The target is glutaredoxin, a small redox protein, and the binder is a nanobody. Structures and outcomes alike are computed rather than measured, with each effect resting on a model's assessment of the interface.

Target sequence: MFRIYGKEGCGSCQKLIMVMELLGKEYDYLILGDDFTEDEFEEKFPNKTLLPQVEYDGKYIGNGNETVQYLKEHRIF

Starting nanobody: QVQLVESGGGLVQAGGSLRLSCAASGIPIILLSMAWYRQDPGKQRALVARISILGITYYDDSVKGRFTISRDNAKNTVHLQMNSLKPEDTAVYYCNAIDPYKARKYWGQGTQVTVSS

Folding the sequences together gives this model.
Amino acid sequence: MFRIYGKEGCGSCQKLIMVMELLGKEYDYLILGDDFTEDEFEEKFPNKTLLPQVEYDGKYIGNGNETVQYLKEHRIF
Amino acid sequence: QVQLVESGGGLVQAGGSLRLSCAASGIPIILLSMAWYRQDPGKQRALVARISILGITYYDDSVKGRFTISRDNAKNTVHLQMNSLKPEDTAVYYCNAIDPYKARKYWGQGTQVTVSS
Repeated sequence: MFRIYGKEGCGSCQKLIMVMELLGKEYDYLILGDDFTEDEFEEKFPNKTLLPQVEYDGKYIGNGNETVQYLKEHRIF
Repeated sequence: QVQLVESGGGLVQAGGSLRLSCAASGIPIILLSMAWYRQDPGKQRALVARISILGITYYDDSVKGRFTISRDNAKNTVHLQMNSLKPEDTAVYYCNAIDPYKARKYWGQGTQVTVSS
């Protein structure tokens, strides 16, 4: 399962969520302020400044663009 | 404003069934990814079932074959049919919606499900 750490109204978050919906991927969407704090984010993703940040089955994948690239490399179209 | 209102929770004996309903207002559910989450005391909410904007369904392994998520776009309502209930299914169940176009989530108030042995 993908876990997407993002923020309300974030453009890259919007794009990634739509990609997950269109590809039929199982994901959980977490929102800064509601689901995690800035301190929790920094602890989990040291020195990462972009949103979203994404895990797959507990393994770090990357930000939104890196996740789209991961989907291309590790998924059947 | 978007509102989600759950109903259908209650007390049931093990092996029984319940049907949860979530009535949405403020936005057509055809535009939303709809889900049910559960929360146990002292724990974070956990995904139970999701139905995507394309109608693709996902279930937690613990409920597969027993629970069915469905949507009624005409009534703007999502349902969770809960069959073969077990005491470990006891939790507060929350309706959830994700708006992919806005990267927003909405939550209902929750409905208690209690399964007695």

The site spans a target helix (Cys13 to Leu22), the following loop (Gly24 to Glu26) and a strand (Tyr27 to Ile31), with Glu8, Gly9 and Asp35 in nearby loops. Numbering is sequential along each chain, not by an antibody scheme. Every edit is made in the binder, and each mutant is compared with the parent sequence, the best design up to that point.

## Mutant 1: I30S/I53L

Evaluated I30S/I53L. This binder is predicted to bind more strongly than the starting sequence and becomes the parent sequence. In CDR2, Leu53 rests against target Met18 and Glu21 and keeps the backbone hydrogen bond to Glu21, just as isoleucine does. Position 30 in CDR1 has no lasting target contact with either residue. The contacts do not explain the gain, and neither edit can be credited alone.

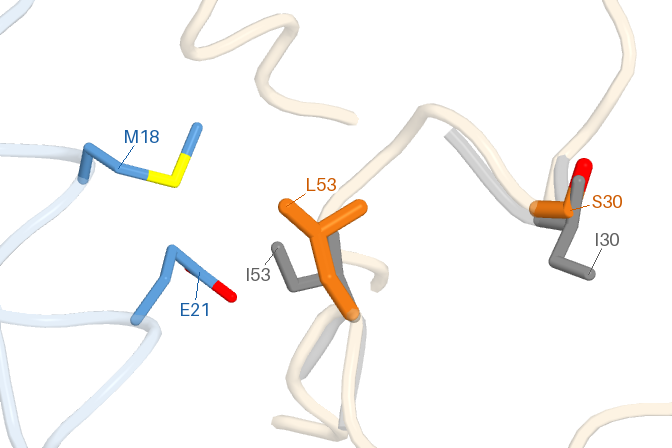
I30S/I53L with target Met18 and Glu21, showing old side chains in gray, new ones in orange and target residues in blue. Dashes in these pictures mark polar contacts in a single prediction; a bond that most other predictions lack is treated as absent in the text.

## Mutant 2: S33R/K102N

The S33R/K102N variant is expected to bind less strongly than the parent sequence, which is retained. CDR1 Ser33 hydrogen-bonds to target Glu21, whereas arginine only leans against it, forming no salt bridge. CDR3 Asn102 preserves the main-chain bond to target Gly9. The lost serine bond is a plausible cause, though the edits are not separated.

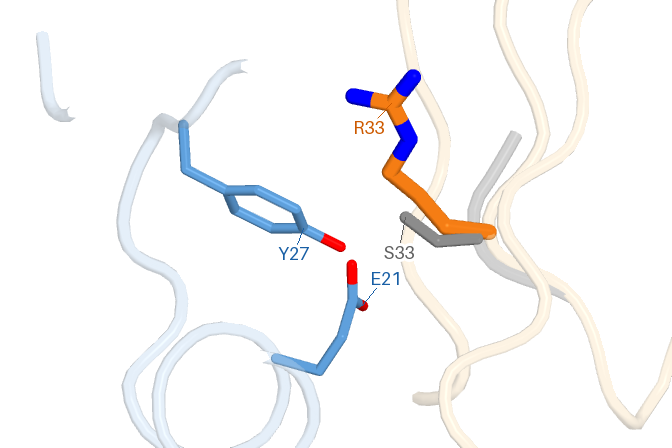
S33R with target Glu21 and Tyr27.

## Mutant 3: I56V/Y59L

Were the binder to take on I56V/Y59L, predicted binding would hardly change, so neither edit is kept. Valine, one carbon shorter than isoleucine, still covers target Gly24. Position 59, also in CDR2, makes no consistent target contact before or after.

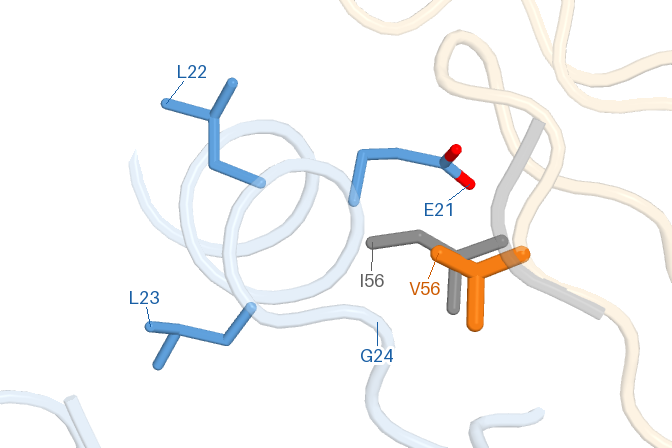
I56V beside target Glu21, Leu22, Leu23 and Gly24.

## Mutant 4: R50E

Following R50E, the modelled complex shows severely impaired binding, and the edit is dropped. CDR2 Arg50 lies against target Tyr27. Glutamate gives up that contact and brings a negative charge close to target Glu21. Repulsion on this acidic stretch probably compounds the lost packing.

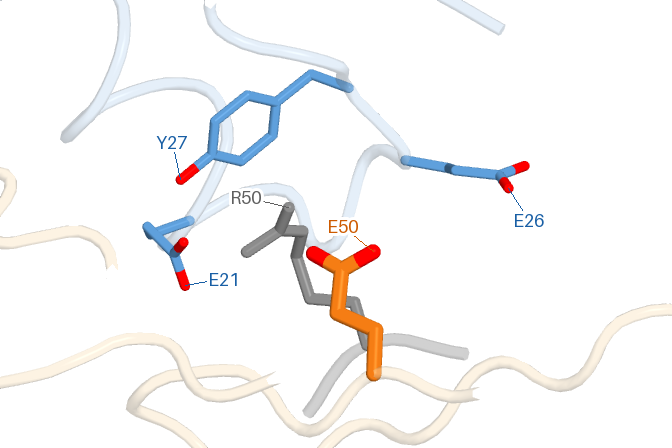
R50E with target Glu21, Glu26 and Tyr27.

## Mutant 5: S33K

S33K is predicted to strongly disfavor complex formation and is discarded. Lysine abandons target Glu21 for a salt bridge with Glu26 and contact with Tyr27, while binder Arg50 gains salt bridges to Glu26 and Asp28. However, binder Leu53 loses target Met18 and its backbone bond to Glu21, and binder Leu54 leaves Leu22. The new charge pairs apparently cannot make up for CDR2's loosened hold on the helix.

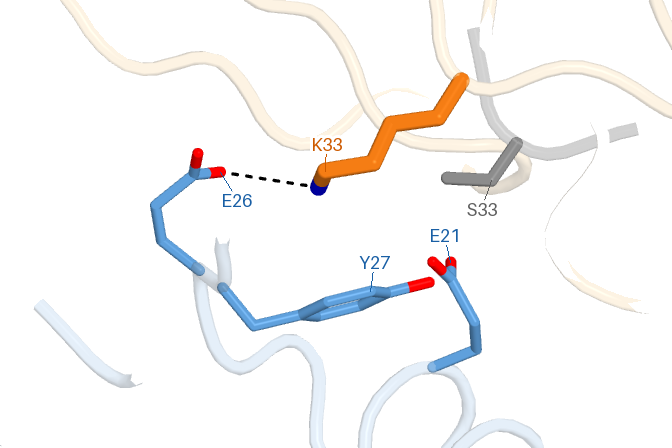
S33K with target Glu21, Glu26 and Tyr27.

## Mutant 6: P100L

For the P100L variant, predicted binding strength shrinks, so proline stays. CDR3 Pro100 sits on target Ile17 and Met18. Leucine keeps both and reaches Glu21, but binder Leu53 no longer packs against Met18 and Glu21. The larger side chain may crowd its neighbors, and it also removes proline's restraint on the loop.

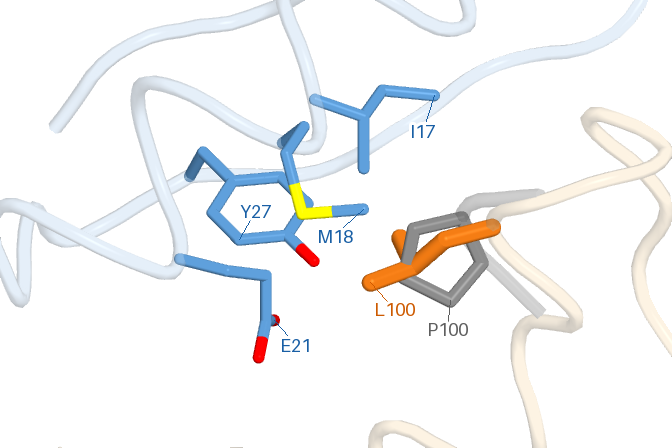
P100L with target Ile17, Met18, Glu21 and Tyr27.

## Mutant 7: Y58H

Evaluated Y58H. This binder is predicted to bind more strongly than the parent sequence and replaces it. CDR2 Tyr58 rests only on target Glu26. Histidine keeps that contact, adds Lys25 and hydrogen-bonds to the backbone of Gly24. Its smaller ring seems to place a polar nitrogen where the target loop offers a partner.

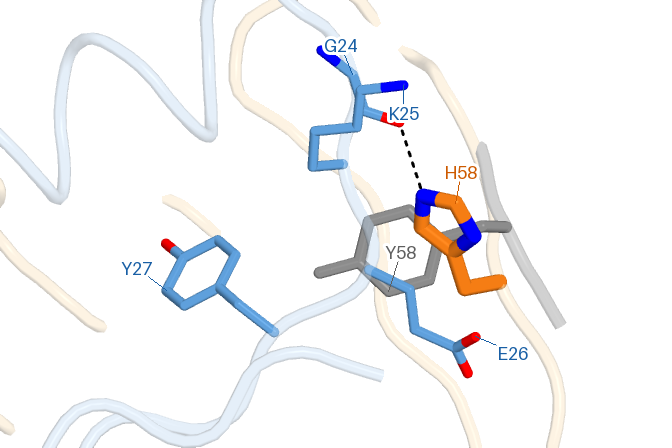
Y58H with target Gly24, Lys25, Glu26 and Tyr27.

## Mutant 8: Y101S/K105I

The Y101S/K105I variant is computed to bind about as strongly as the parent sequence and is not adopted. In CDR3, Ser101 keeps the backbone bond to target Gln14 but lacks tyrosine's contact with Met18. Ile105 still lies on target Tyr29 and Ile31, without lysine's salt bridge to Asp35 or its bond to the Tyr29 backbone. Binder Ile98 gains target Ile17, so nonpolar packing may offset the losses.

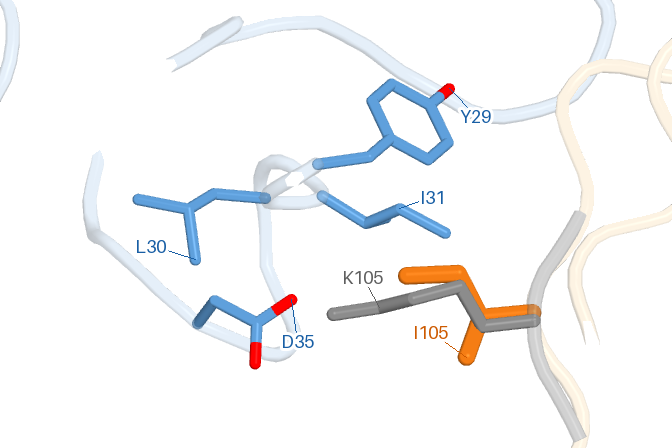
K105I with target Tyr29, Leu30, Ile31 and Asp35.

## Mutant 9: H58Y/R104A

Were the binder to take on H58Y/R104A, the predicted result would be little change, and the parent sequence stands. Restoring tyrosine removes the contacts with target Gly24 and Lys25. CDR3 Ala104 still touches target Glu8 but cannot form arginine's salt bridge. Given the earlier gain from histidine, the contacts do not explain this tie.

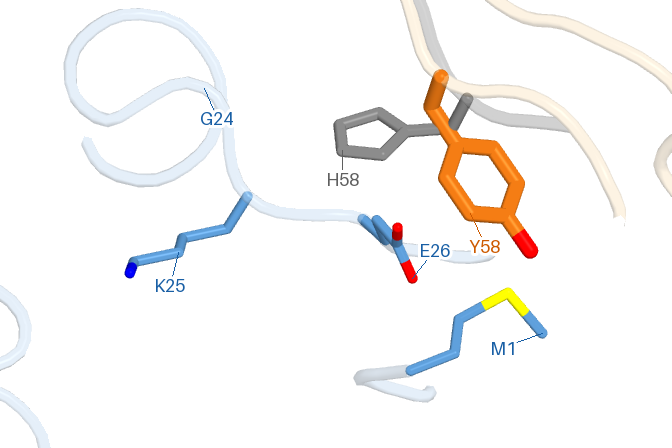
H58Y with target Met1, Gly24, Lys25 and Glu26.

## Mutant 10: I56P

Following I56P, the complex shows weaker predicted binding, and isoleucine stays. Proline loses the contact with target Gly24 that both isoleucine and valine make. Its ring may fall short of the target or bend CDR2 unfavorably.

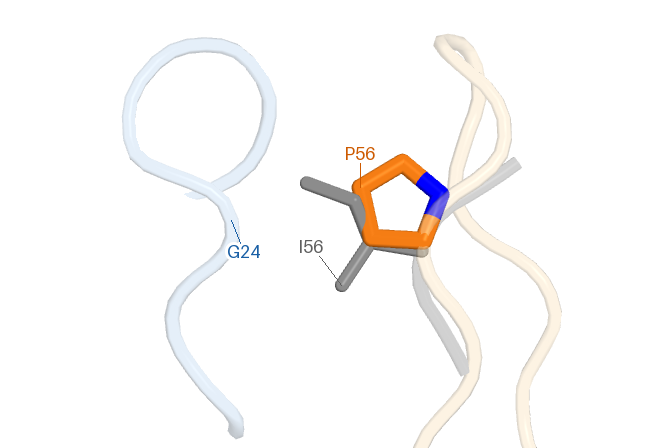
I56P beside target Gly24.

## Mutant 11: S52L

S52L is predicted to favor complex formation and joins the parent sequence. CDR2 Ser52 only grazes target Glu21, while leucine fits against Glu21, Gly24 and Tyr27. Binder Arg50 and His58 also gain hydrogen bonds to the backbones of target Tyr27 and Glu26, respectively. Leucine likely fills a gap where the helix turns toward the strand, helping its neighbors settle.

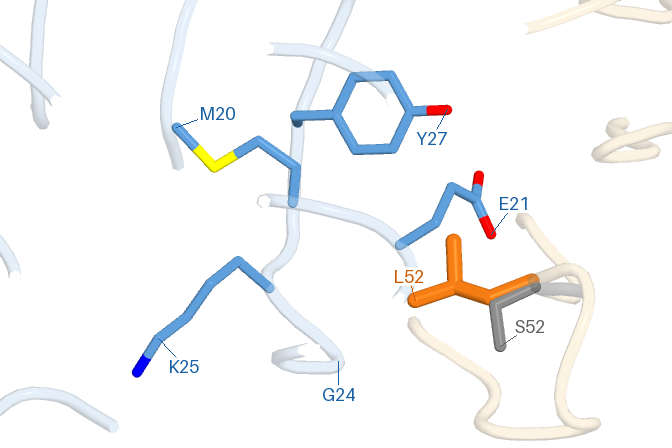
S52L with target Met20, Glu21, Gly24, Lys25 and Tyr27.

## Mutant 12: Y59K/R104P

For the Y59K/R104P variant, modelled binding weakens, and both edits are dropped. Position 59 just brushes target Glu26 with either residue, while Pro104 loses target Glu8 entirely. Binder Lys102 trades its bond to target Gly9 for one to Gln14, and binder Ala103 loses Cys13 and its backbone bond to Tyr29. Proline plausibly distorts CDR3, though it is not tested alone.

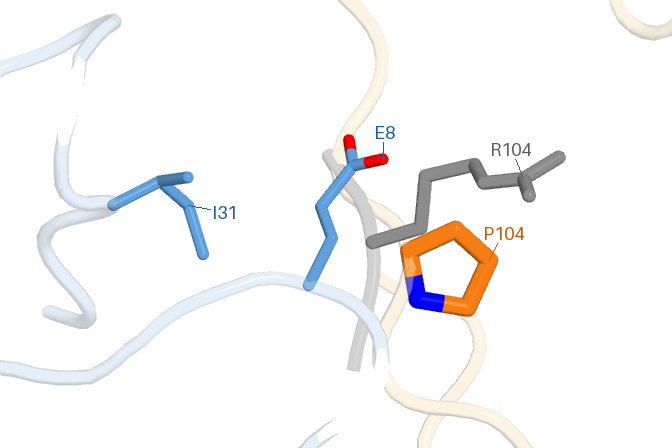
R104P with target Glu8 and Ile31.

## Mutant 13: L54K/R104A

Evaluated L54K/R104A. This binder is expected to bind about as strongly as the parent sequence, which is kept. CDR2 Lys54 only skims target Leu22, where leucine packs, and Ala104 again touches Glu8 without a salt bridge. Neither interaction appears essential, although the paired edits could mask each other.

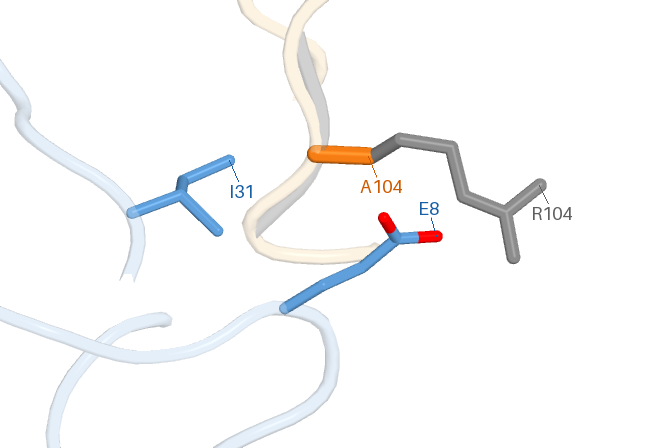
R104A with target Glu8 and Ile31.

## Mutant 14: A103M

The A103M variant is predicted to bind far less strongly than the parent sequence and is set aside. CDR3 Ala103 nestles against target Cys13, Gln14 and Tyr29, bonding to Tyr29 through its backbone. Methionine adds target Ile17 but loses that bond, and binder Pro100 leaves Ile17 while gaining a backbone bond to Gln14. The space is probably too tight for a long side chain.

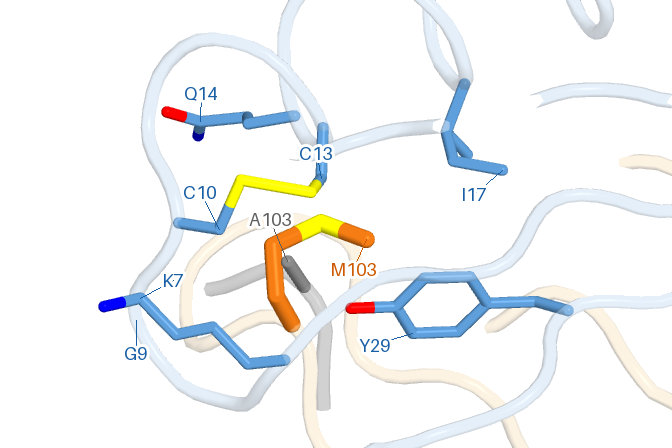
A103M among target Lys7, Gly9, Cys10, Cys13, Gln14, Ile17 and Tyr29.

## Mutant 15: R50M

Were the binder to take on R50M, the result would be a loss of predicted binding, so arginine stays. Methionine still lies against target Tyr27 but cannot donate arginine's hydrogen bond to its backbone. Binder Leu52 loses Tyr27 and framework Tyr37 stops packing against target Asp28, despite new contacts elsewhere. Arginine's polar tip seems to matter along with its length.

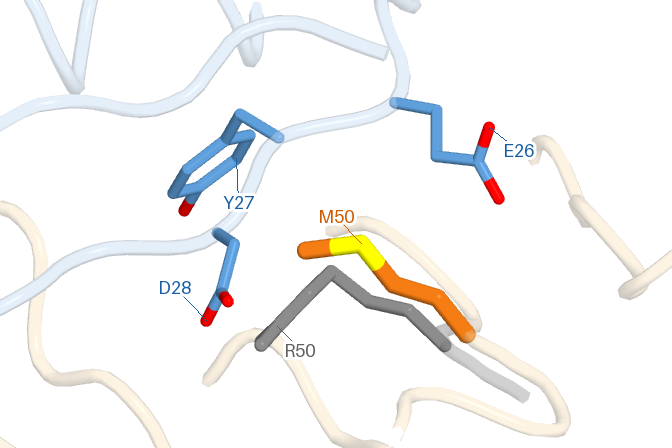
R50M with target Glu26, Tyr27 and Asp28.

## Mutant 16: P100F

Following P100F, the modelled complex shows impaired binding, and the edit is not kept. Like leucine, phenylalanine adds target Glu21 to Ile17 and Met18. This time binder Leu52 loses target Tyr27, and binder Ala103 loses Cys13 and Gln14. Extra bulk here again appears to cost packing elsewhere.

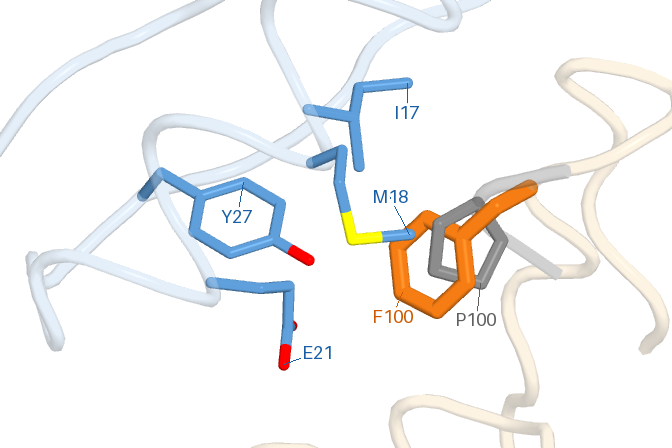
P100F with target Ile17, Met18, Glu21 and Tyr27.

## Mutant 17: L52N/K102R

L52N/K102R likely disfavors complex formation, according to the prediction, and is not carried forward. Asn52 touches target Glu21 and bonds to its backbone but gives up Gly24 and Tyr27. The hydrogen bonds that arrived with Leu52 disappear, as does binder Arg50's packing on Tyr27. Arg102 keeps the main-chain bond to target Gly9, so position 52 is the more probable, though unproven, cause.

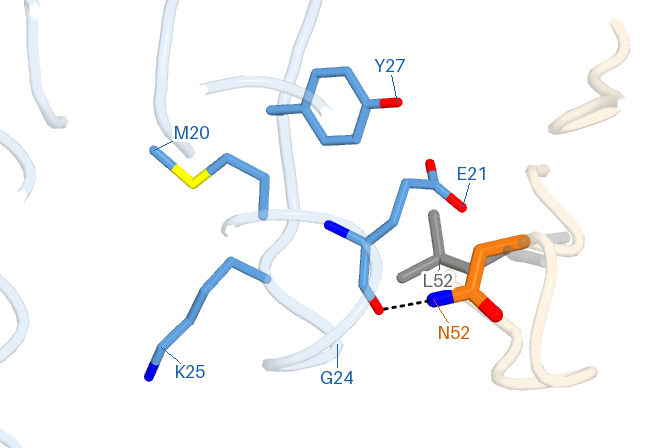
L52N with target Met20, Glu21, Gly24, Lys25 and Tyr27.

## The resulting design

The best design is mutant 11, carrying I30S/S52L/I53L/Y58H. It has a confidently modelled interface and is predicted to bind far better than the starting nanobody.

Final sequence: QVQLVESGGGLVQAGGSLRLSCAASGIPISLLSMAWYRQDPGKQRALVARILLLGITHYDDSVKGRFTISRDNAKNTVHLQMNSLKPEDTAVYYCNAIDPYKARKYWGQGTQVTVSS

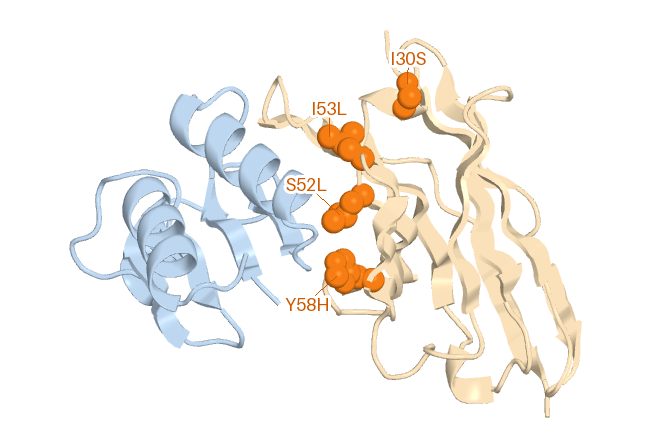
The final complex, with the target in pale blue, the binder in pale orange and side chains that differ from the start as orange spheres.

## What this target wants

In CDR2, the predictions favor a nonpolar leucine at 52 against target Glu21, Gly24 and Tyr27, and arginine at 50 to pack on Tyr27 and bond to its backbone. They favor histidine at 58 along the Gly24 to Glu26 loop, with the caveat that one paired reversion ties. Leu53 covers target Met18 and Glu21, though its gain is inseparable from I30S. Isoleucine or valine suits position 56.

Elsewhere they favor compact residues: binder Ser33 bonding to target Glu21, Pro100 on Ile17 and Met18, and Ala103 between helix and strand. Positions 54, 101, 104 and 105 look more tolerant, on the evidence of paired edits only.

The predictions argue against long basic side chains at 33, glutamate or methionine at 50, bulk at 100 or 103, and proline at 56 and probably 104. On this acidic site, they favor close fit and preserved backbone hydrogen bonds over added salt bridges.